# Fitting a nanobody to a Cytophagales endonuclease domain-containing protein

The surface this nanobody covers is a patch of helix, strand and loop on an endonuclease domain-containing protein from Cytophagales, where basic side chains lie beside hydrophobic ones. All structures and binding effects here are inferred by computation, not observed.

Target: MPRHPYYAWLKPYARRLRNHSTPGEIRLWCEVLRARKFYGYQFNRQLSIGRYIADFACRKLSLVVELDGKSHQYKVEEDRIRDEFMQSLGYRVVRIAESEVMNNLDNVIRTLESYLPENKSE

Starting nanobody: EVQLAESGGGLVEPGGSLRLSCAASGRSISDYTMGWGRQAPGKQRELVATINEYGITNYVDSVKGRFTISRDNAKNTVYLQMNSLKPEDTAVYYCNAVFFYSDPDYETSWGQGTQVTVSS

This is the structural model for those sequences.
Amino acid sequence: MPRHPYYAWLKPYARRLRNHSTPGEIRLWCEVLRARKFYGYQFNRQLSIGRYIADFACRKLSLVVELDGKSHQYKVEEDRIRDEFMQSLGYRVVRIAESEVMNNLDNVIRTLESYLPENKSE
Amino acid sequence: EVQLAESGGGLVEPGGSLRLSCAASGRSISDYTMGWGRQAPGKQRELVATINEYGITNYVDSVKGRFTISRDNAKNTVYLQMNSLKPEDTAVYYCNAVFFYSDPDYETSWGQGTQVTVSS
Repeated sequence: MPRHPYYAWLKPYARRLRNHSTPGEIRLWCEVLRARKFYGYQFNRQLSIGRYIADFACRKLSLVVELDGKSHQYKVEEDRIRDEFMQSLGYRVVRIAESEVMNNLDNVIRTLESYLPENKSE
Repeated sequence: EVQLAESGGGLVEPGGSLRLSCAASGRSISDYTMGWGRQAPGKQRELVATINEYGITNYVDSVKGRFTISRDNAKNTVYLQMNSLKPEDTAVYYCNAVFFYSDPDYETSWGQGTQVTVSS
């Protein structure tokens, strides 16, 4: 049974974006998120949510994780609009600098742990 | 399609409490992310609390520790317990339901709203 036409059209585009992952995206995925490594939660990378593509998302946690590059000065309003959209669907959005993933991964992990349900975060 | 009917709004003094209810019909809410949004005069609607189908809750900072969202799937109902109310909480409160299809598709529904007024 085919998926919604909008989703089917976007699926090849989303796969192409996965092939252009940054070193931080690859590190976070491979070392922390993939294969239920993060407390048993299923994360998806490059997940299409409406007109946006999330770097990583976990539906069960209602959590979107975005890795940001160096030059965000001119994208603050675009990021706000994107975050408000995700939040309108119940997602929490956590933005993490690429450099933090590469240089301070333990701190990134602690940040992500703060979004776990209280029983799991204890 | 899911229909949402809010109740429990009213006038309350600062520091007081209200419990909002959202009765859903047409579909079971067991697979929905449910939430409460609010719209103060002259402002855009903002989502203040959500609870997903697994019971995971999220709150905006301004209501953390004061508001509690809960769901009772057997009664097809969602609640918002609002404690320590402030004049800033004055708004029309709307129930929200989001259903996620197989990615990336979703569907949202909003209720008609219930007025909450916190008068100083």

Numbering is sequential along each chain, without an antibody scheme. Every substitution is in the binder, and each mutant is built from and compared with the template, the best design so far.

## Mutant 1

Problem: Would the binder bind better or worse after F100L?

Solution: Far worse, by prediction. In CDR3, F100 rests against target R59, L89 and Y91, whereas the mutant finds no reliable binding position. Leucine is hydrophobic too, so this patch probably needs the broad face of a ring.

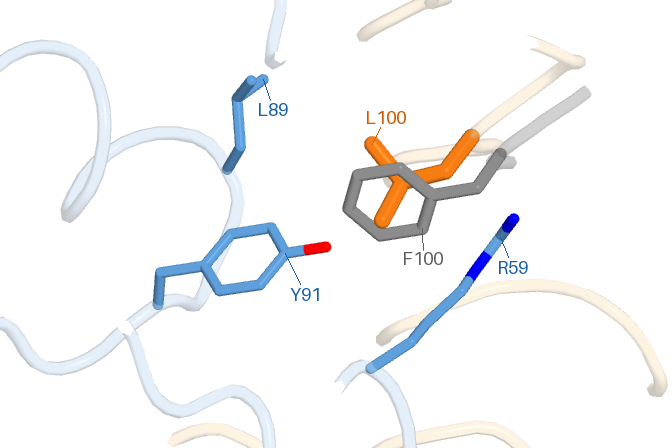
F100L beside target R59, L89 and Y91, with the old side chain gray, the new one orange and target residues blue. Dashes in these pictures mark polar contacts in a single prediction; some don't hold up in repeat predictions, and the text doesn't count them.

## Mutant 2

Problem: Is the interaction likely to be reinforced by S102G?

Solution: No, it is likely left as is. S102 in CDR3 only grazes target Y7. Glycine makes no lasting contact, and binder P104 also leaves Y7, apparently at little cost. The template stays.

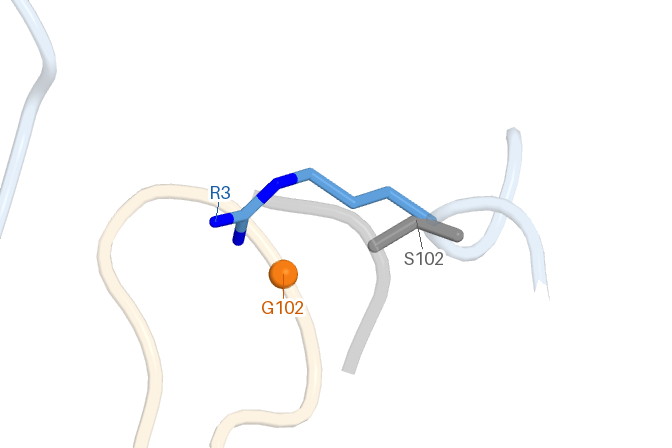
S102G near target R3.

## Mutant 3

Problem: Does the V98I+T108R mutant bind less or more avidly than the template?

Solution: More avidly, the prediction says. In CDR3, isoleucine keeps valine's contact with target L89 while adding a carbon. T108 merely brushes L89, but the longer arginine lies against target S88 and hydrogen-bonds to its side chain and backbone. Those bonds plausibly help, though neither substitution is tested alone. This becomes the template.

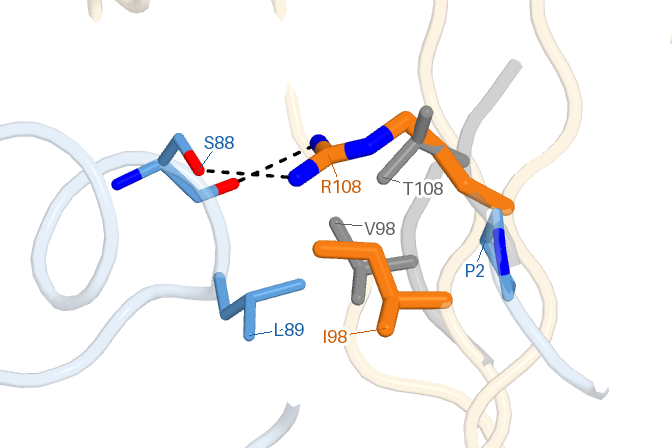
V98I+T108R with target P2, S88 and L89.

## Mutant 4

Problem: Does Y54L render the binder less effective?

Solution: No, it should be about equally effective. Leucine in CDR2 leans on target K60 as tyrosine does, suggesting that lysine's carbon chain accepts either. Binder N58 gains a hydrogen bond to the backbone of target Y91, while binder P104 loses its backbone bond to target G50. The template keeps Y54.

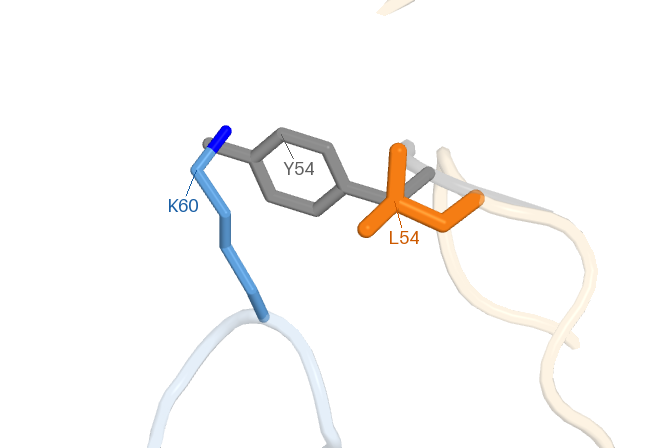
Y54L beside target K60.

## Mutant 5

Problem: How should I98F+D103T+P104A+R108F rank against the template?

Solution: Far below it in predicted binding, with no dependable placement. These CDR3 residues normally meet target L89 (I98), L47 and S48 (D103), S48 and G50 (P104), and S88 (R108). Phenylalanine cannot supply arginine's hydrogen bonds and may crowd position 98, but the effects are inseparable.

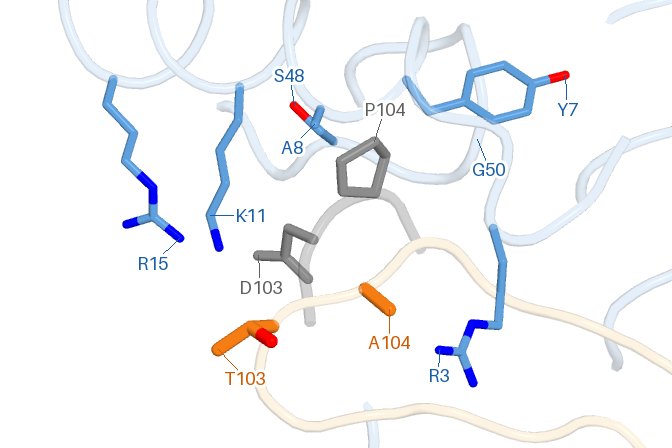
D103T+P104A overlaid on the template's pose, near target Y7, S48 and G50.

## Mutant 6

Problem: Would binding be better or worse after N52K+Y101R?

Solution: Much worse, as modelled, and no clear complex emerges. N52 in CDR2 hydrogen-bonds to target S62 and the backbone of K60, while Y101 in CDR3 has no regular partner. Lysine may both break those bonds and be repelled by target R59 and K60, although R101 could contribute.

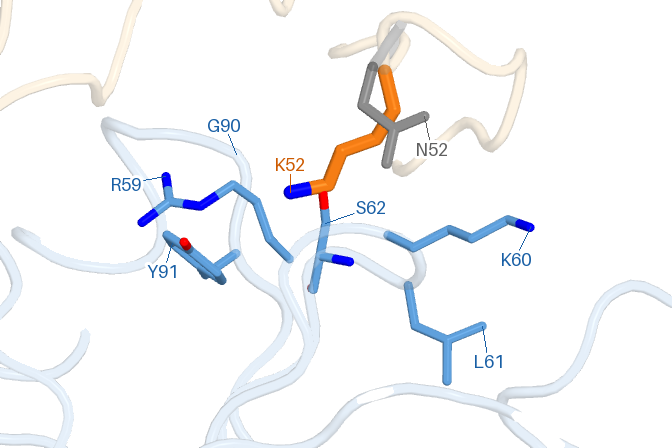
N52K overlaid on the template's pose, near target R59, K60 and S62.

## Mutant 7

Problem: Is the interaction likely to be reinforced by N52W?

Solution: No, it is likely undermined severely, leaving no convincing binding position. This time position 52 changes alone. Asparagine's small amide can both donate and accept hydrogen bonds at target K60 and S62, a fit that bulky tryptophan probably cannot reproduce.

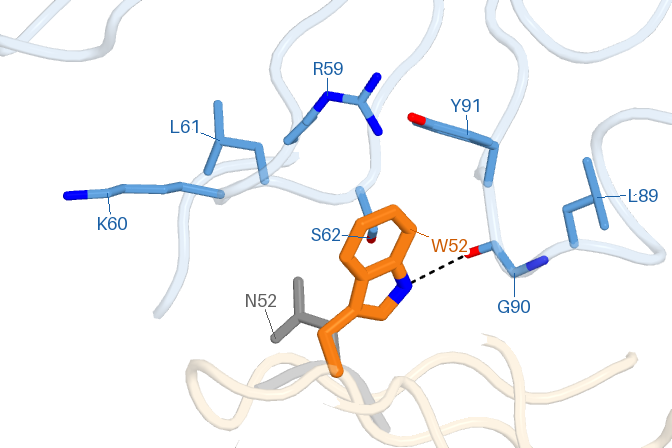
N52W with target K60, L61 and S62.

## Mutant 8

Problem: Does the I98P mutant bind less or more avidly?

Solution: Far less avidly, by prediction, and its placement is uncertain. I98 covers target L89. Proline offers less reach and lacks a backbone NH, so it may both uncover that leucine and distort the base of CDR3.

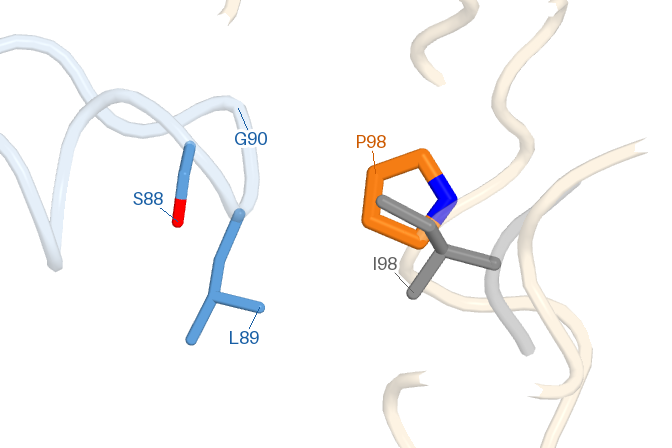
I98P with target S88, L89 and G90.

## Mutant 9

Problem: Does I98G+Y101D+D105N+Y106F render the binder less effective?

Solution: Yes, it is expected to be much less effective, with no settled pose. In the template, Y101 and D105 make no lasting contact, but I98 touches target L89 and Y106 touches F85 and L89. Losing the side chain at 98 is a plausible cause, though not an isolated one.

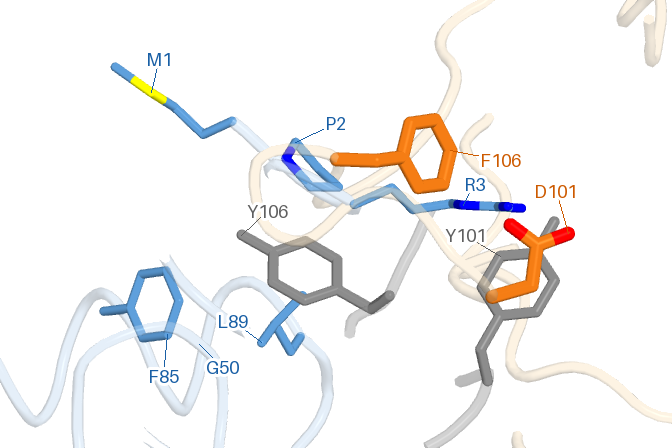
Y101D+Y106F overlaid on the template's pose, near target M1, F85 and L89.

## Mutant 10

Problem: How should N96F+F100W+S102N+P104A rank against the template?

Solution: Above it in predicted binding. Tryptophan spreads a larger ring over the same target R59, L89 and Y91. F96 skims target S88 as asparagine does, N102 grazes R59, and A104 trades proline's contacts with S48 and G50 for L47.

Elsewhere, binder N58 gains a hydrogen bond to the backbone of target Y91, binder D103 gains one to N44, and binder Y106 leaves F85. The larger ring or a loop freed from proline may help, but the credit belongs to the set, which becomes the template.

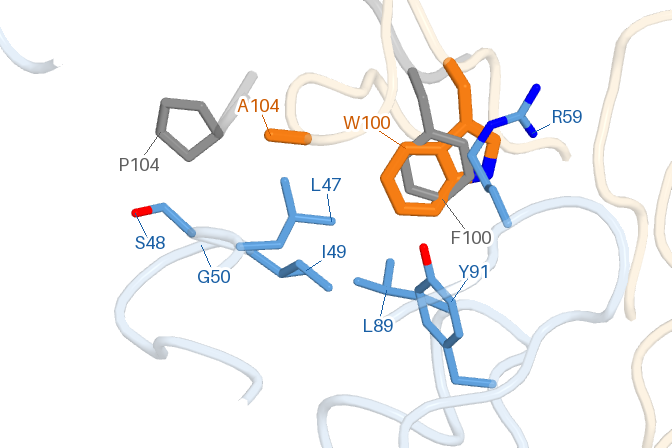
F100W+P104A with target L47, R59, L89 and Y91.

## Mutant 11

Problem: Would the binder bind better or worse after N102S?

Solution: Neither, it should be similar. Restoring serine removes only a glancing contact with target R59, so N102 probably contributes little to the previous gain. The template retains it.

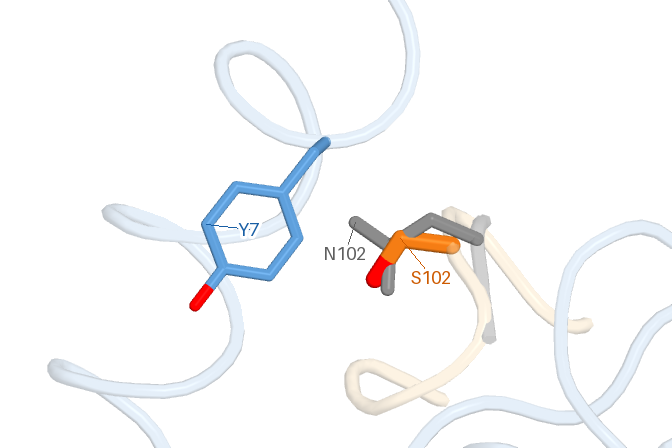
N102S near target Y7.

## Mutant 12

Problem: Is the interaction likely to be reinforced by I98V+W100F+Y101K+N102S?

Solution: No, it is likely undermined. V98 and F100 keep the same target partners with smaller side chains. K101 loses tyrosine's packing and hydrogen bond at target M1, S102 leaves R59, and binder N58 loses its bond to Y91. Since N102S alone is neutral, thinner cover over target L89 or the new lysine seems more likely responsible.

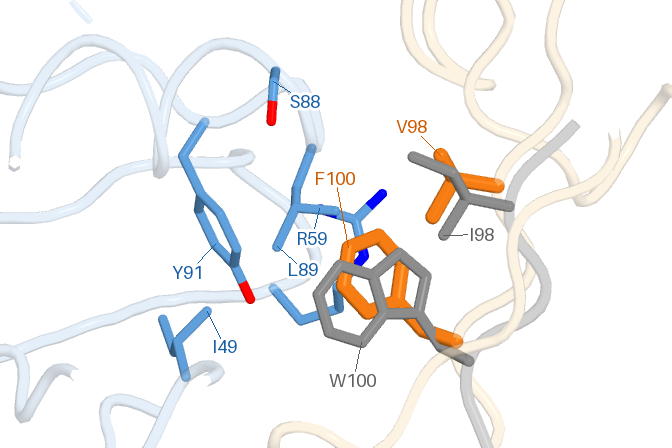
I98V+W100F with target R59, L89 and Y91.

## Mutant 13

Problem: Does the N52Q+Y54Q+I98Y+D103Y mutant bind less or more avidly?

Solution: Much less avidly, according to the prediction, which cannot place it reliably. The original residues meet target K60 and S62 (N52), K60 (Y54), L89 (I98), and N44 and L47 (D103). Glutamine may overreach at 52 and tyrosine may crowd 98, but no single cause is established.

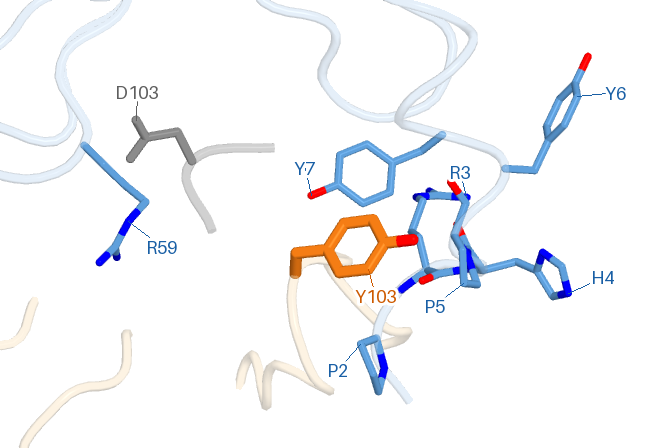
D103Y overlaid on the template's pose, near target H4, Y6 and Y7.

## Mutant 14

Problem: Does Y101M render the binder less effective?

Solution: No, it should be about as effective. Methionine gives up tyrosine's contacts with target M1, while binder N52 gains a hydrogen bond to the backbone of target R59. The M1 contacts look dispensable, which points toward positions 98 and 100 in mutant 12 without clearing its lysine. The template keeps Y101.

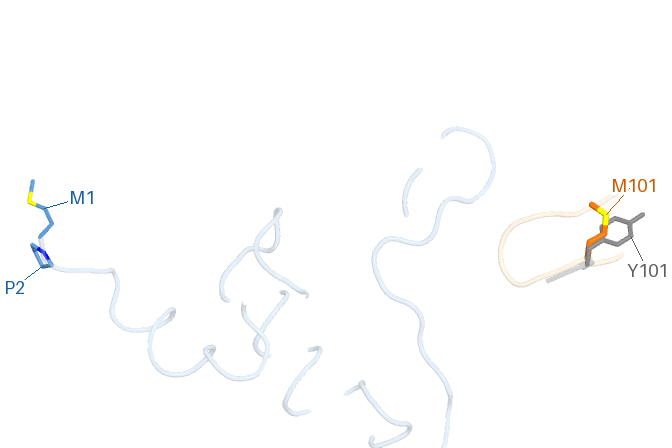
Y101M with target M1 and P2.

## Mutant 15

Problem: How should N52Q+I56V+N58Y+R108H rank against the template?

Solution: Far below it in predicted binding, without a trustworthy pose. In CDR2, I56 rests on target L61 and R92, and N58 touches R92 and bonds to the Y91 backbone. Changing these along with N52 and R108 probably disturbs hydrogen bonds across the site, including those to target S62 and S88.

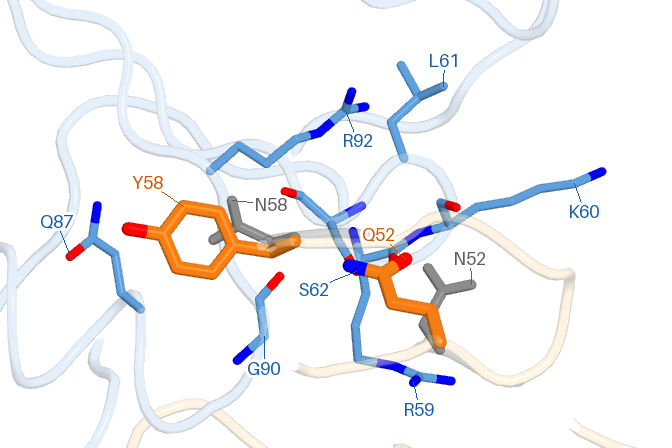
N52Q+N58Y overlaid on the template's pose, near target K60, S62 and R92.

## Mutant 16

Problem: Would the binder bind better or worse after Y54L in the present template?

Solution: Better, by prediction. Leucine again takes over tyrosine's contact with target K60, and binder D103 stops touching target L47. The contacts do not explain the gain. The same substitution is neutral in mutant 4, so its value appears to depend on the rest of the binder. This becomes the template.

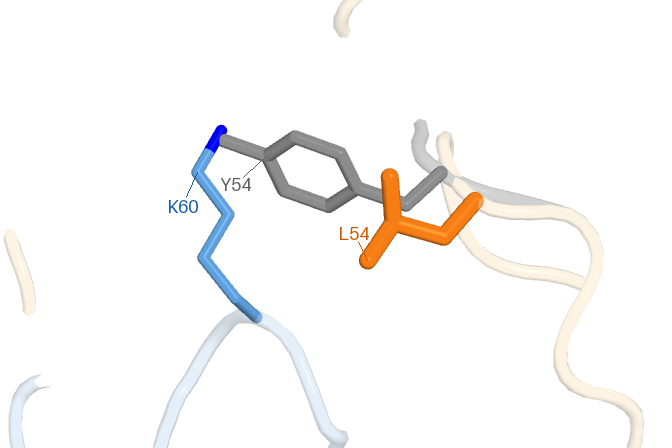
Y54L against target K60.

## Mutant 17

Problem: Is the interaction likely to be reinforced by E53R+L54S+Y59M+R108Q?

Solution: No, it is likely undermined badly, and no credible complex forms. E53 in CDR2 makes salt bridges with target R59 and K60, so arginine presumably turns attraction into repulsion. L54's contact with K60 and R108's bonds to target S88 are also at stake, while binder Y59 has no regular partner. The blame cannot be divided.

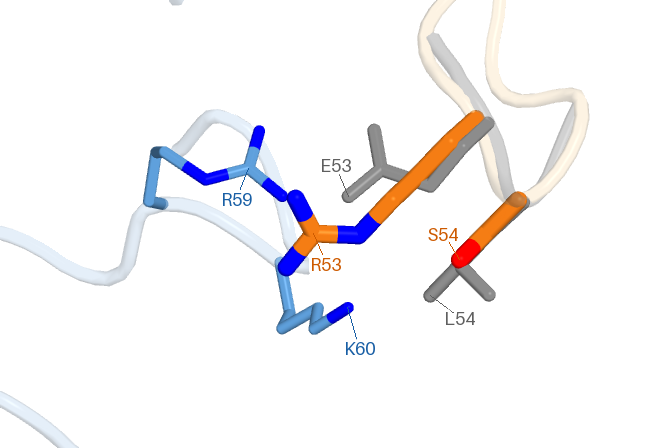
E53R+L54S overlaid on the template's pose, beside target R59 and K60.

## What the target wants

The best design is mutant 16, which carries Y54L+N96F+V98I+F100W+S102N+P104A+T108R and is predicted to bind far better than the start.

Final nanobody: EVQLAESGGGLVEPGGSLRLSCAASGRSISDYTMGWGRQAPGKQRELVATINELGITNYVDSVKGRFTISRDNAKNTVYLQMNSLKPEDTAVYYCFAIFWYNDADYERSWGQGTQVTVSS

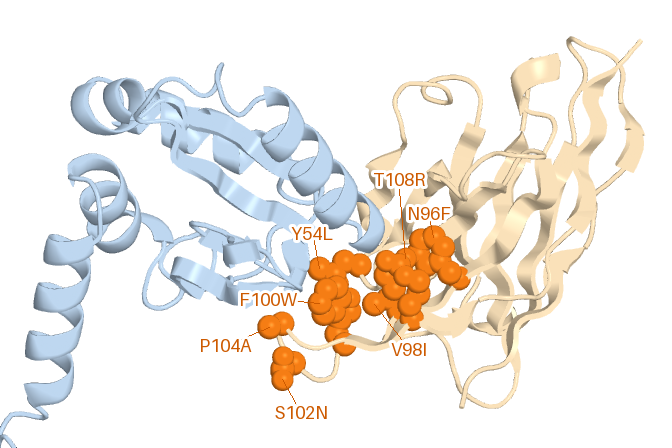
The final complex, with the target pale blue, the binder pale orange and side chains that differ from the start as orange spheres.

The predictions favor hydrophobic cover around target L89: an aromatic ring at binder position 100 that also meets target R59 and Y91, a branched aliphatic side chain at 98, and Y106 alongside. The best design uses W100 and I98, though neither is shown to help alone.

Around this core they favor the small amide of binder N52 at target K60 and S62, acidic E53 facing R59 and K60, leucine at 54 against K60, and the long hydrogen-bond donor R108 at S88. Binder I56 and N58 hold the area around target R92, and D103 bonds to N44. Support for most of these comes from contacts and combined substitutions. Binder positions 101 and 102 appear more tolerant.

The clearest predicted hazards, each tested alone, are leucine at 100, tryptophan at 52 and proline at 98. Combined mutants also argue, less directly, against glycine or aromatic rings at 98, any replacement tried for N52 or R108, and positive charge facing target R59 and K60.